Designing a nanobody against a TrkA family potassium uptake protein

The target, a Spirochaetota TrkA family protein or possibly one domain of it: METNKNFAVIGLGEFGSRICEVLVDGGASVVAFDHDIQAVERIKKIVPAAMLVETTNEEALLKAPLDDVEVAIVAIGNNIEASVLTTTLLKQRDIPYVLARAVSPLHATVLRRVGANEVLNIEISAATRIARRLISPDVMDSITVTKDFSIREIIVPKFFIGKTVGTLALKEKFNITLIALVRMDLDIDSVGNPVKQEAMHYPEDDFELREGDKLFLIGSNIKLEEFRNM

The starting binder, a nanobody (VHH): QVQLVESGGGLVQAGGSLRLSCAASGLTFSNYALGWFRQAPGKEREFVAAISRKGRTHYADSVKGRFTISRDNSKNTQYLQMNSLKPEDTAVYYCAAGKFFAFEDESLVDYWGQGTQVTVSS

The predicted pose of the binder on its target:
Amino acid sequence: METNKNFAVIGLGEFGSRICEVLVDGGASVVAFDHDIQAVERIKKIVPAAMLVETTNEEALLKAPLDDVEVAIVAIGNNIEASVLTTTLLKQRDIPYVLARAVSPLHATVLRRVGANEVLNIEISAATRIARRLISPDVMDSITVTKDFSIREIIVPKFFIGKTVGTLALKEKFNITLIALVRMDLDIDSVGNPVKQEAMHYPEDDFELREGDKLFLIGSNIKLEEFRNM
Amino acid sequence: QVQLVESGGGLVQAGGSLRLSCAASGLTFSNYALGWFRQAPGKEREFVAAISRKGRTHYADSVKGRFTISRDNSKNTQYLQMNSLKPEDTAVYYCAAGKFFAFEDESLVDYWGQGTQVTVSS
């Protein structure tokens, strides 16, 4: 449905333009700014309220139609000075929520200091997530829920192979909840050839655990690690 | 179907006062910035006053101190109080609504009223 939030997007490179597209597709009202006329003309096909504004110029920003903007996104990439100055001026306009893109940890720290409510370094975040997945192969996936709690995919410990889900006593012993189980099942395709496929199971207590089964578990990090090491 | 309807126009002597109203149907004013424009015979339409959703106001230099814009969202209505009227204020006055009511940029107006005549005699 239509949102009644008004957004401003500053910096119309790849990241900023994609944000505009998604916001407009979601029914949001968007005003967009760039100091480059070519960028402004390109986005006008999607955002009618696209304007040529030098947002590091305080006078120009004061005249911009920001009075009713609830969320501003500073999507400026490589120009750290422009990023920081624009963020500062937007906070001086009393915009309630300013999200800013950072290109380095120092840039992120400065953006927070000048008042950004949210700071993203997309490259660092993605690289961190990928690298952690690659160095922890027995923990196939992990989703942080809180600092101390996670959702993890764990290969069934050797001790439990041949036992049932009920004998795990996950809640009683570990305060862990089993969400689902993934198993490589042998199946027959439409032409009669054997094929191995991953199958998702939501098992009851009598379900027998087999070697190679993957358990999706939610619980505290400490208890998940205790379970994994059995 | 969106409709903005102005009222309160008419003939008034110089130095007098007039209050314009604009009521909306098919549109919830609380979601919009609101404003007034005017067009004198033979001239281009010009910005008069605007009020944001949060109540911040802006006025054209020619009307500052004489005109006051206000809004009553519970009645889905905006108002323009015009004091110390001059013959130069004679025009058709238009109610306007937009999501981003940028001062003086008509391209950001989403909805217009039909206009009401204000005539100030000397």

Numbering runs sequentially along each chain, with no antibody scheme. The site combines an acidic target loop (Asp67, Asp68, Glu70) with a largely nonpolar patch (Val31, Ala49, Met51, Pro65). At the start, the binder's CDR2 meets the acids through Arg53 and Arg56, while CDR3 covers the patch with Phe100, Ala102 and Leu108.

All structures and binding outcomes here are predicted, not measured. Each mutant is made from, and compared with, the best design so far, called the parent sequence.

1. Q: Does binding survive R56N intact?
A: Yes, and it is predicted to improve. Binder Arg56 forms a salt bridge with target Asp67 but lies near the target's positive Arg93. Asn56 only grazes Asp67, and the backbone of binder Lys54 gains a hydrogen bond to target Asp68. Relief from repulsion or bulk may outweigh the lost bridge. This mutant becomes the parent sequence.

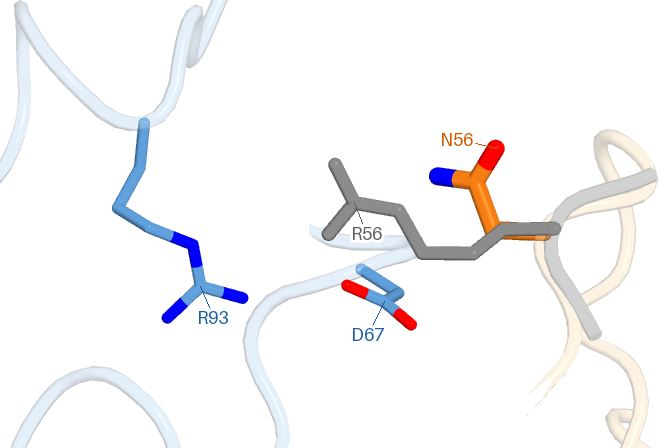
R56N, with the old side chain gray, the new one orange, and target Asp67 and Arg93 blue. These views use one predicted model apiece and draw its polar contacts as dashes; the description keeps to bonds found in a majority of the models.

2. Q: Does F101E strengthen binding to the target?
A: No, predicted binding stays about the same. Binder Phe101 hardly reaches target Pro65, whereas Glu101 rests against Pro65 and Asp67 and hydrogen-bonds to the target backbone at Leu66 and Asp67. Placing a negative charge near target Asp67 and Asp68 may cancel that benefit. The parent sequence stands.

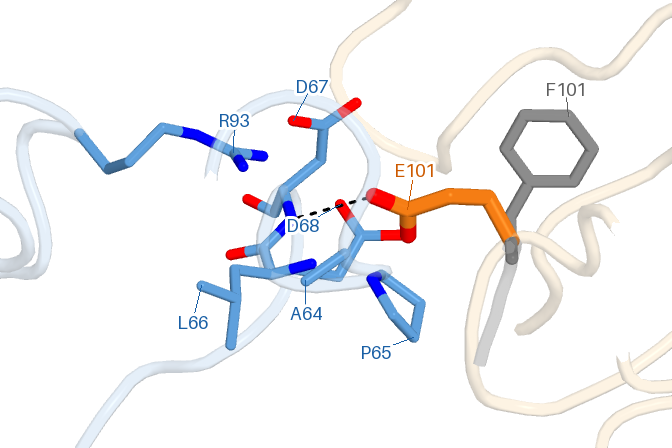
F101E beside target Pro65, Leu66, Asp67 and Asp68.

3. Q: Would L108F be a gain or a loss for binding?
A: Neither one, by prediction. Binder Leu108 lies against target Ala49 and Pro65, and the larger phenylalanine also reaches Met51. However, binder Lys54 loses its backbone hydrogen bond to target Asp68, perhaps offsetting the extra nonpolar contact. The mutant is set aside.

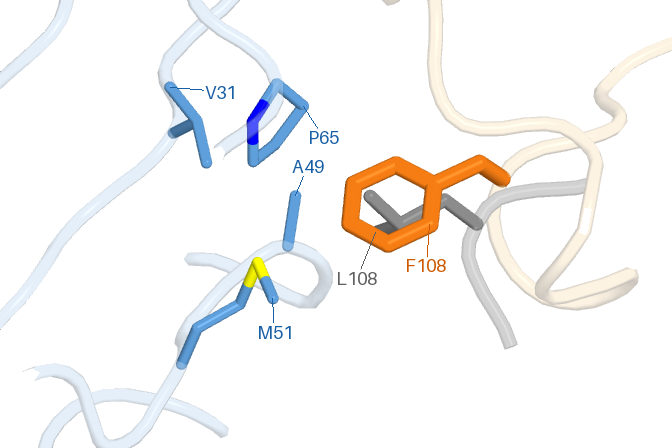
L108F with target Val31, Ala49, Met51 and Pro65.

4. Q: Does binding survive R53K intact?
A: No, it is predicted to weaken. Binder Lys53 keeps arginine's contacts with target Asp68 but loses the salt bridge to Glu70 and the hydrogen bond to the Asn4 backbone. Binder Lys54 also loses its bond to the backbone of target Asp67. Charge alone seems insufficient without arginine's reach and multiple hydrogen-bond donors. Arg53 stays.

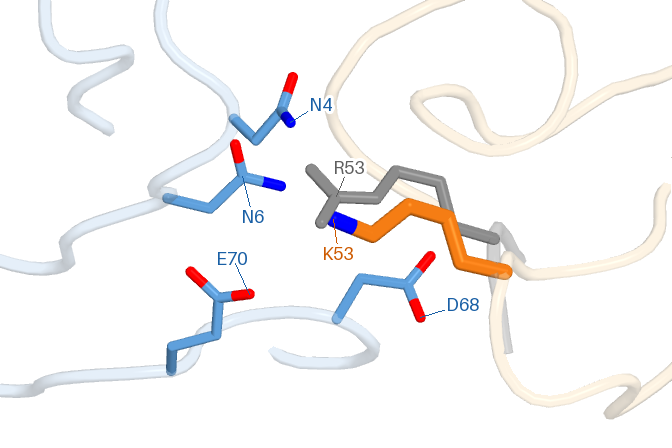
R53K near target Asn4, Asn6, Asp68 and Glu70.

5. Q: Do N31T and K54L strengthen binding?
A: No, predicted binding gets far weaker. In the parent sequence, Asn31 only brushes target Asn4, while Lys54 hydrogen-bonds to target Asp68 and the Asp67 backbone. The mutant cannot be placed reliably on the target. Leucine's side chain cannot donate a hydrogen bond, which is a plausible cause, but the replacements are not separated. Both are dropped.

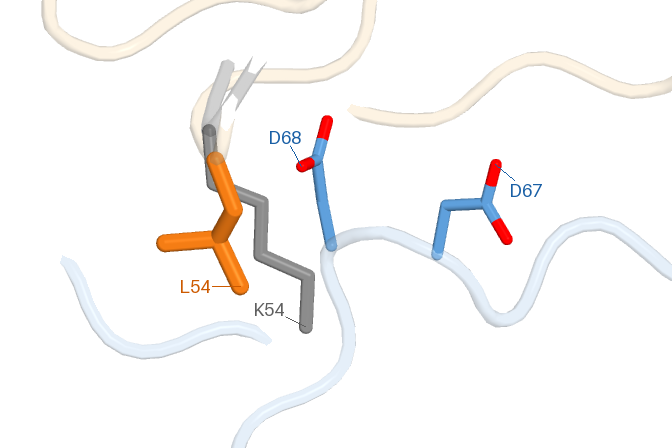
K54L beside target Asp67 and Asp68.

6. Q: Would S52R with K54T be a gain or a loss?
A: A large predicted loss. Binder Ser52 sits at the edge of target Asp67 and Asp68, the residues that binder Lys54 bonds to, and the mutant yields no trustworthy complex. Arginine may crowd this loop despite its favorable charge, or threonine may lack lysine's reach. Neither is kept.

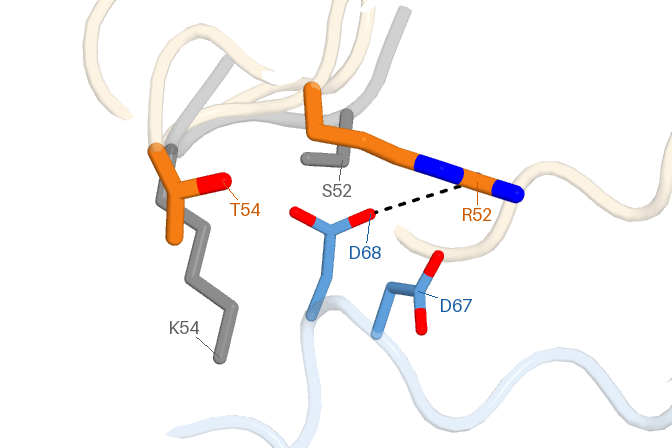
S52R and K54T with target Asp67 and Asp68.

7. Q: Does binding survive F101E and A102G intact?
A: Yes, and the prediction improves. Binder Glu101 again trades phenylalanine's light touch for packing and hydrogen bonds along target Pro65 to Asp67. Gly102 gives up most of alanine's contact with Pro65, and binder Arg53 loses its bond to target Asn4. Since F101E alone is neutral, A102G appears to make the difference, perhaps by letting CDR3 flex to seat the glutamate. Both enter the parent sequence.

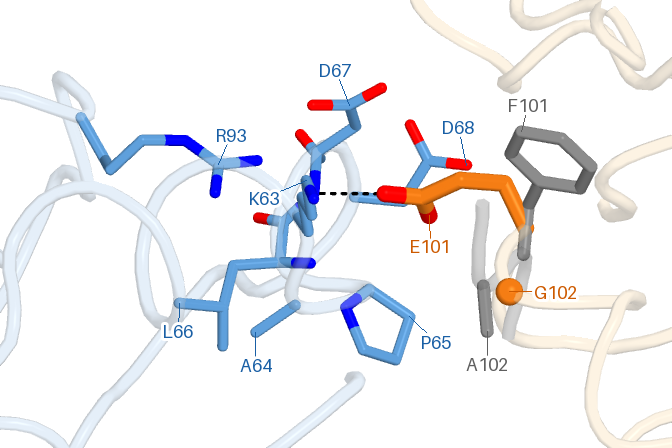
F101E and A102G along target Lys63 to Asp68, with target Arg93.

8. Q: Does N31E strengthen binding?
A: No, computed binding stays about the same. Binder Asn31 now has no stable contact, and Glu31 merely skims target Asn4. This CDR1 position seems too peripheral for the new charge to matter. Asn31 remains.

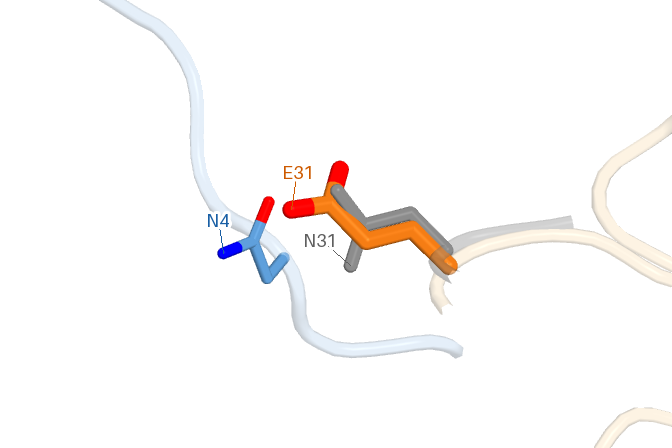
N31E near target Asn4.

9. Q: Would N56R with E101G be a gain or a loss?
A: A predicted loss. Binder Arg56 swaps asparagine's packing on target Asp67 for a salt bridge, again close to target Arg93. Binder Gly101 replaces glutamate's contacts along target Pro65 to Asp67 with a backbone hydrogen bond to Asp68, and binder Lys54 loses its bonds to that loop. The thinner hydrogen-bond network may explain the result, though either replacement could be responsible. The parent sequence stands.

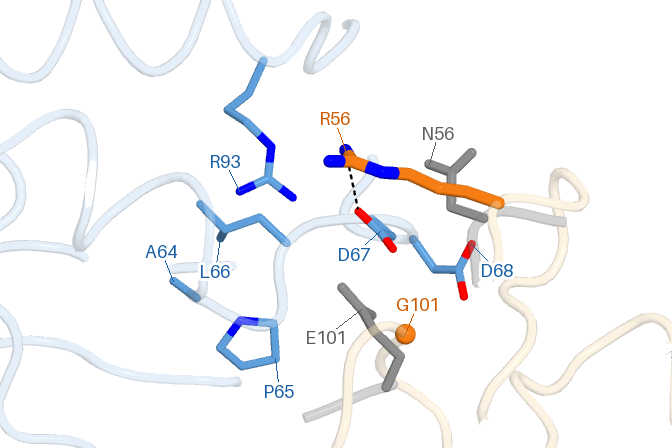
N56R and E101G with target Ala64 to Asp68 and Arg93.

10. Q: Does binding survive S107G intact?
A: Yes, it is predicted to be about unchanged. Binder Ser107 makes only glancing contact with target Pro48, so glycine has little to lose by making none. Binder Arg53 regains its bond to the backbone of target Asn4, without evident benefit. Ser107 stays.

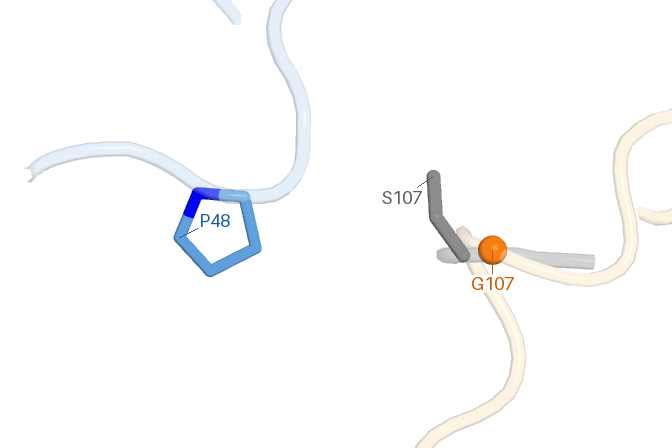
S107G near target Pro48.

11. Q: Do A33H and N56Y strengthen binding?
A: No, modelled binding gets far weaker. Binder Ala33 just reaches target Asp68, and Asn56 rests on target Asp67. With rings at both positions, no dependable binding arrangement emerges. Crowding against the acidic loop is a reasonable guess for either replacement, and both are discarded.

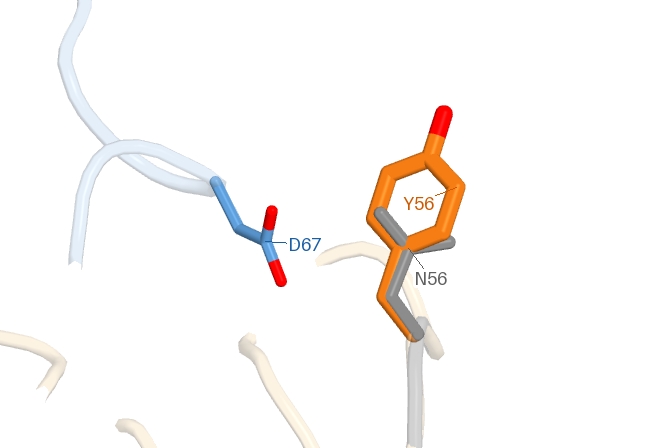
N56Y laid onto the parent's pose, beside target Asp67.

12. Q: Would R53Y with L108V be a gain or a loss?
A: A large loss, by prediction. The mutant's position on the target is uncertain, so only the old contacts offer clues. Tyrosine cannot reproduce the salt bridge from binder Arg53 to target Glu70, and valine may fall short of target Ala49 and Pro65, which Leu108 covers. Either could matter, and neither is kept.

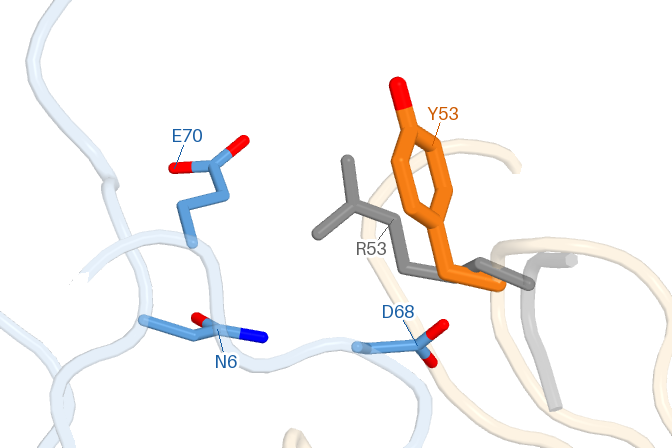
R53Y near target Asn6, Asp68 and Glu70.

13. Q: Does binding survive H58Y and L108F intact?
A: Yes, and it is expected to improve. Binder Tyr58 keeps histidine's hydrogen bond to target Asp67 and adds packing there. Binder Phe108 extends leucine's coverage of target Ala49 and Pro65 to Val31 and Met51. Binder Ser52 also gains a hydrogen bond to Asp67, and binder Asp105 a salt bridge to target Lys44. L108F alone is neutral in an earlier parent sequence, which suggests a role for Tyr58, but the changed background leaves the credit open. Both are carried forward.

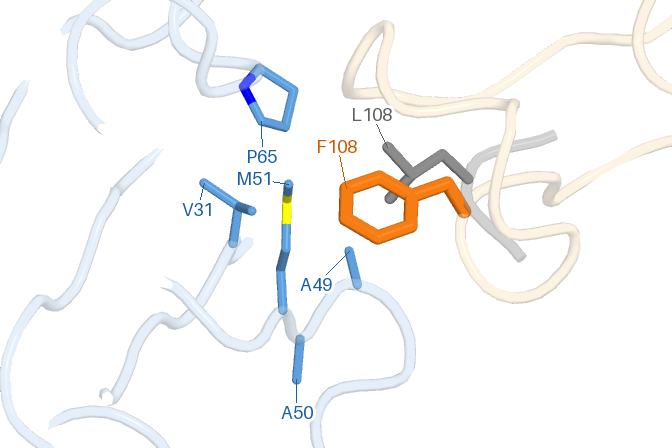
L108F with target Val31, Ala49, Ala50, Met51 and Pro65.

14. Q: Does N56W strengthen binding?
A: No, predicted binding gets far weaker. Binder Asn56 now both touches and hydrogen-bonds to target Asp67. Tryptophan keeps only the packing, and binder Ser52 loses its own bond to Asp67. Together with the arginine and tyrosine mutants, this suggests that position 56 suits a compact polar side chain. Asn56 stays.

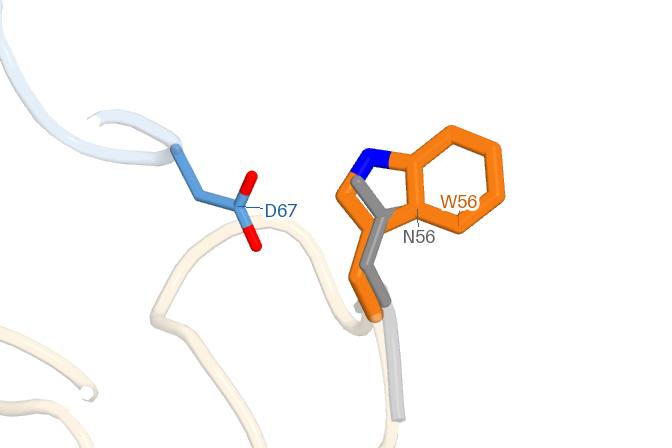
N56W beside target Asp67.

15. Q: Would S52F with F108I be a gain or a loss?
A: A large computed loss. No reliable complex is found. Phenylalanine removes the hydroxyl that binder Ser52 offers target Asp67 and adds bulk, while isoleucine may cover less of the nonpolar patch than binder Phe108 does. The effects cannot be separated, and the parent sequence stands.

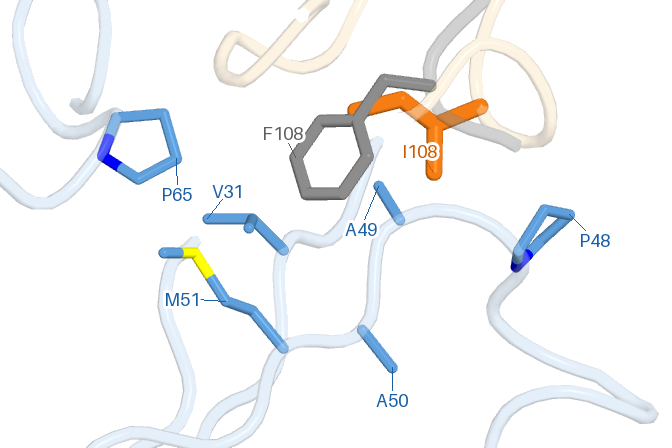
F108I laid onto the parent's pose, with target Val31, Ala49, Met51 and Pro65.

16. Q: Does binding survive F100Y and S107D intact?
A: No, it is predicted to weaken greatly. Binder Phe100 nestles among target Asn6, Ser29, Val30, Val31 and Val69, and binder Ser107 now hydrogen-bonds to target Lys44. The mutant has no well-defined placement. An added hydroxyl may fit poorly among the valines, but Asp107 cannot be cleared, even though its charge would seem to suit Lys44. Neither is adopted.

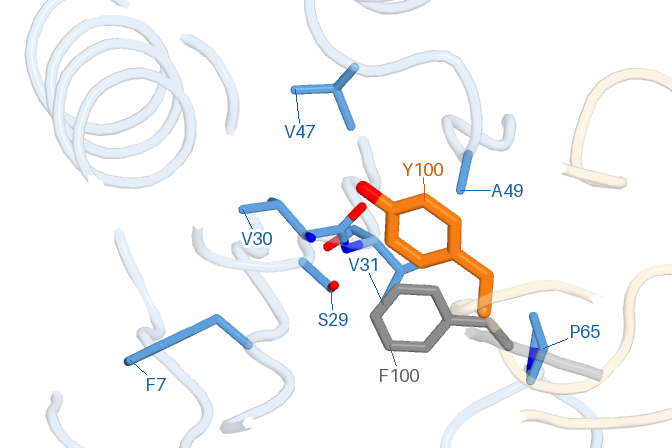
F100Y laid onto the parent's pose, among target residues including Ser29, Val30 and Val31.

The best design is mutant 13, which carries R56N, H58Y, F101E, A102G and L108F and is predicted to bind far better than the start.

Its sequence: QVQLVESGGGLVQAGGSLRLSCAASGLTFSNYALGWFRQAPGKEREFVAAISRKGNTYYADSVKGRFTISRDNSKNTQYLQMNSLKPEDTAVYYCAAGKFEGFEDESFVDYWGQGTQVTVSS

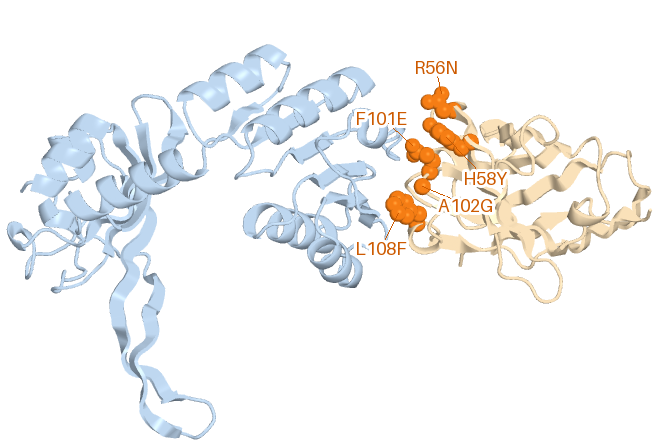
The final complex, with the target pale blue, the binder pale orange and the side chains that differ from the start as orange spheres.

At the target's acidic loop, the predictions favor well-placed hydrogen bonds over extra positive charge. Binder Ser52, Lys54, Asn56 and Tyr58 surround target Asp67, while binder Arg53 reaches target Glu70, which lysine fails to do. Binder Glu101 bonds to the loop's backbone and is favored when paired with Gly102.

On the nonpolar patch, the favored design uses phenylalanine at binder positions 100 and 108, although leucine at 108 does about as well in an earlier background. Binder Asp105 and Ser107 add polar contacts to target Lys44.

The predictions argue most directly against arginine or tryptophan at binder position 56 and lysine at 53. Paired replacements also suggest, less certainly, avoiding bulk at 33 and 52, the loss of Lys54, tyrosine at 53, 56 or 100, and valine or isoleucine at 108.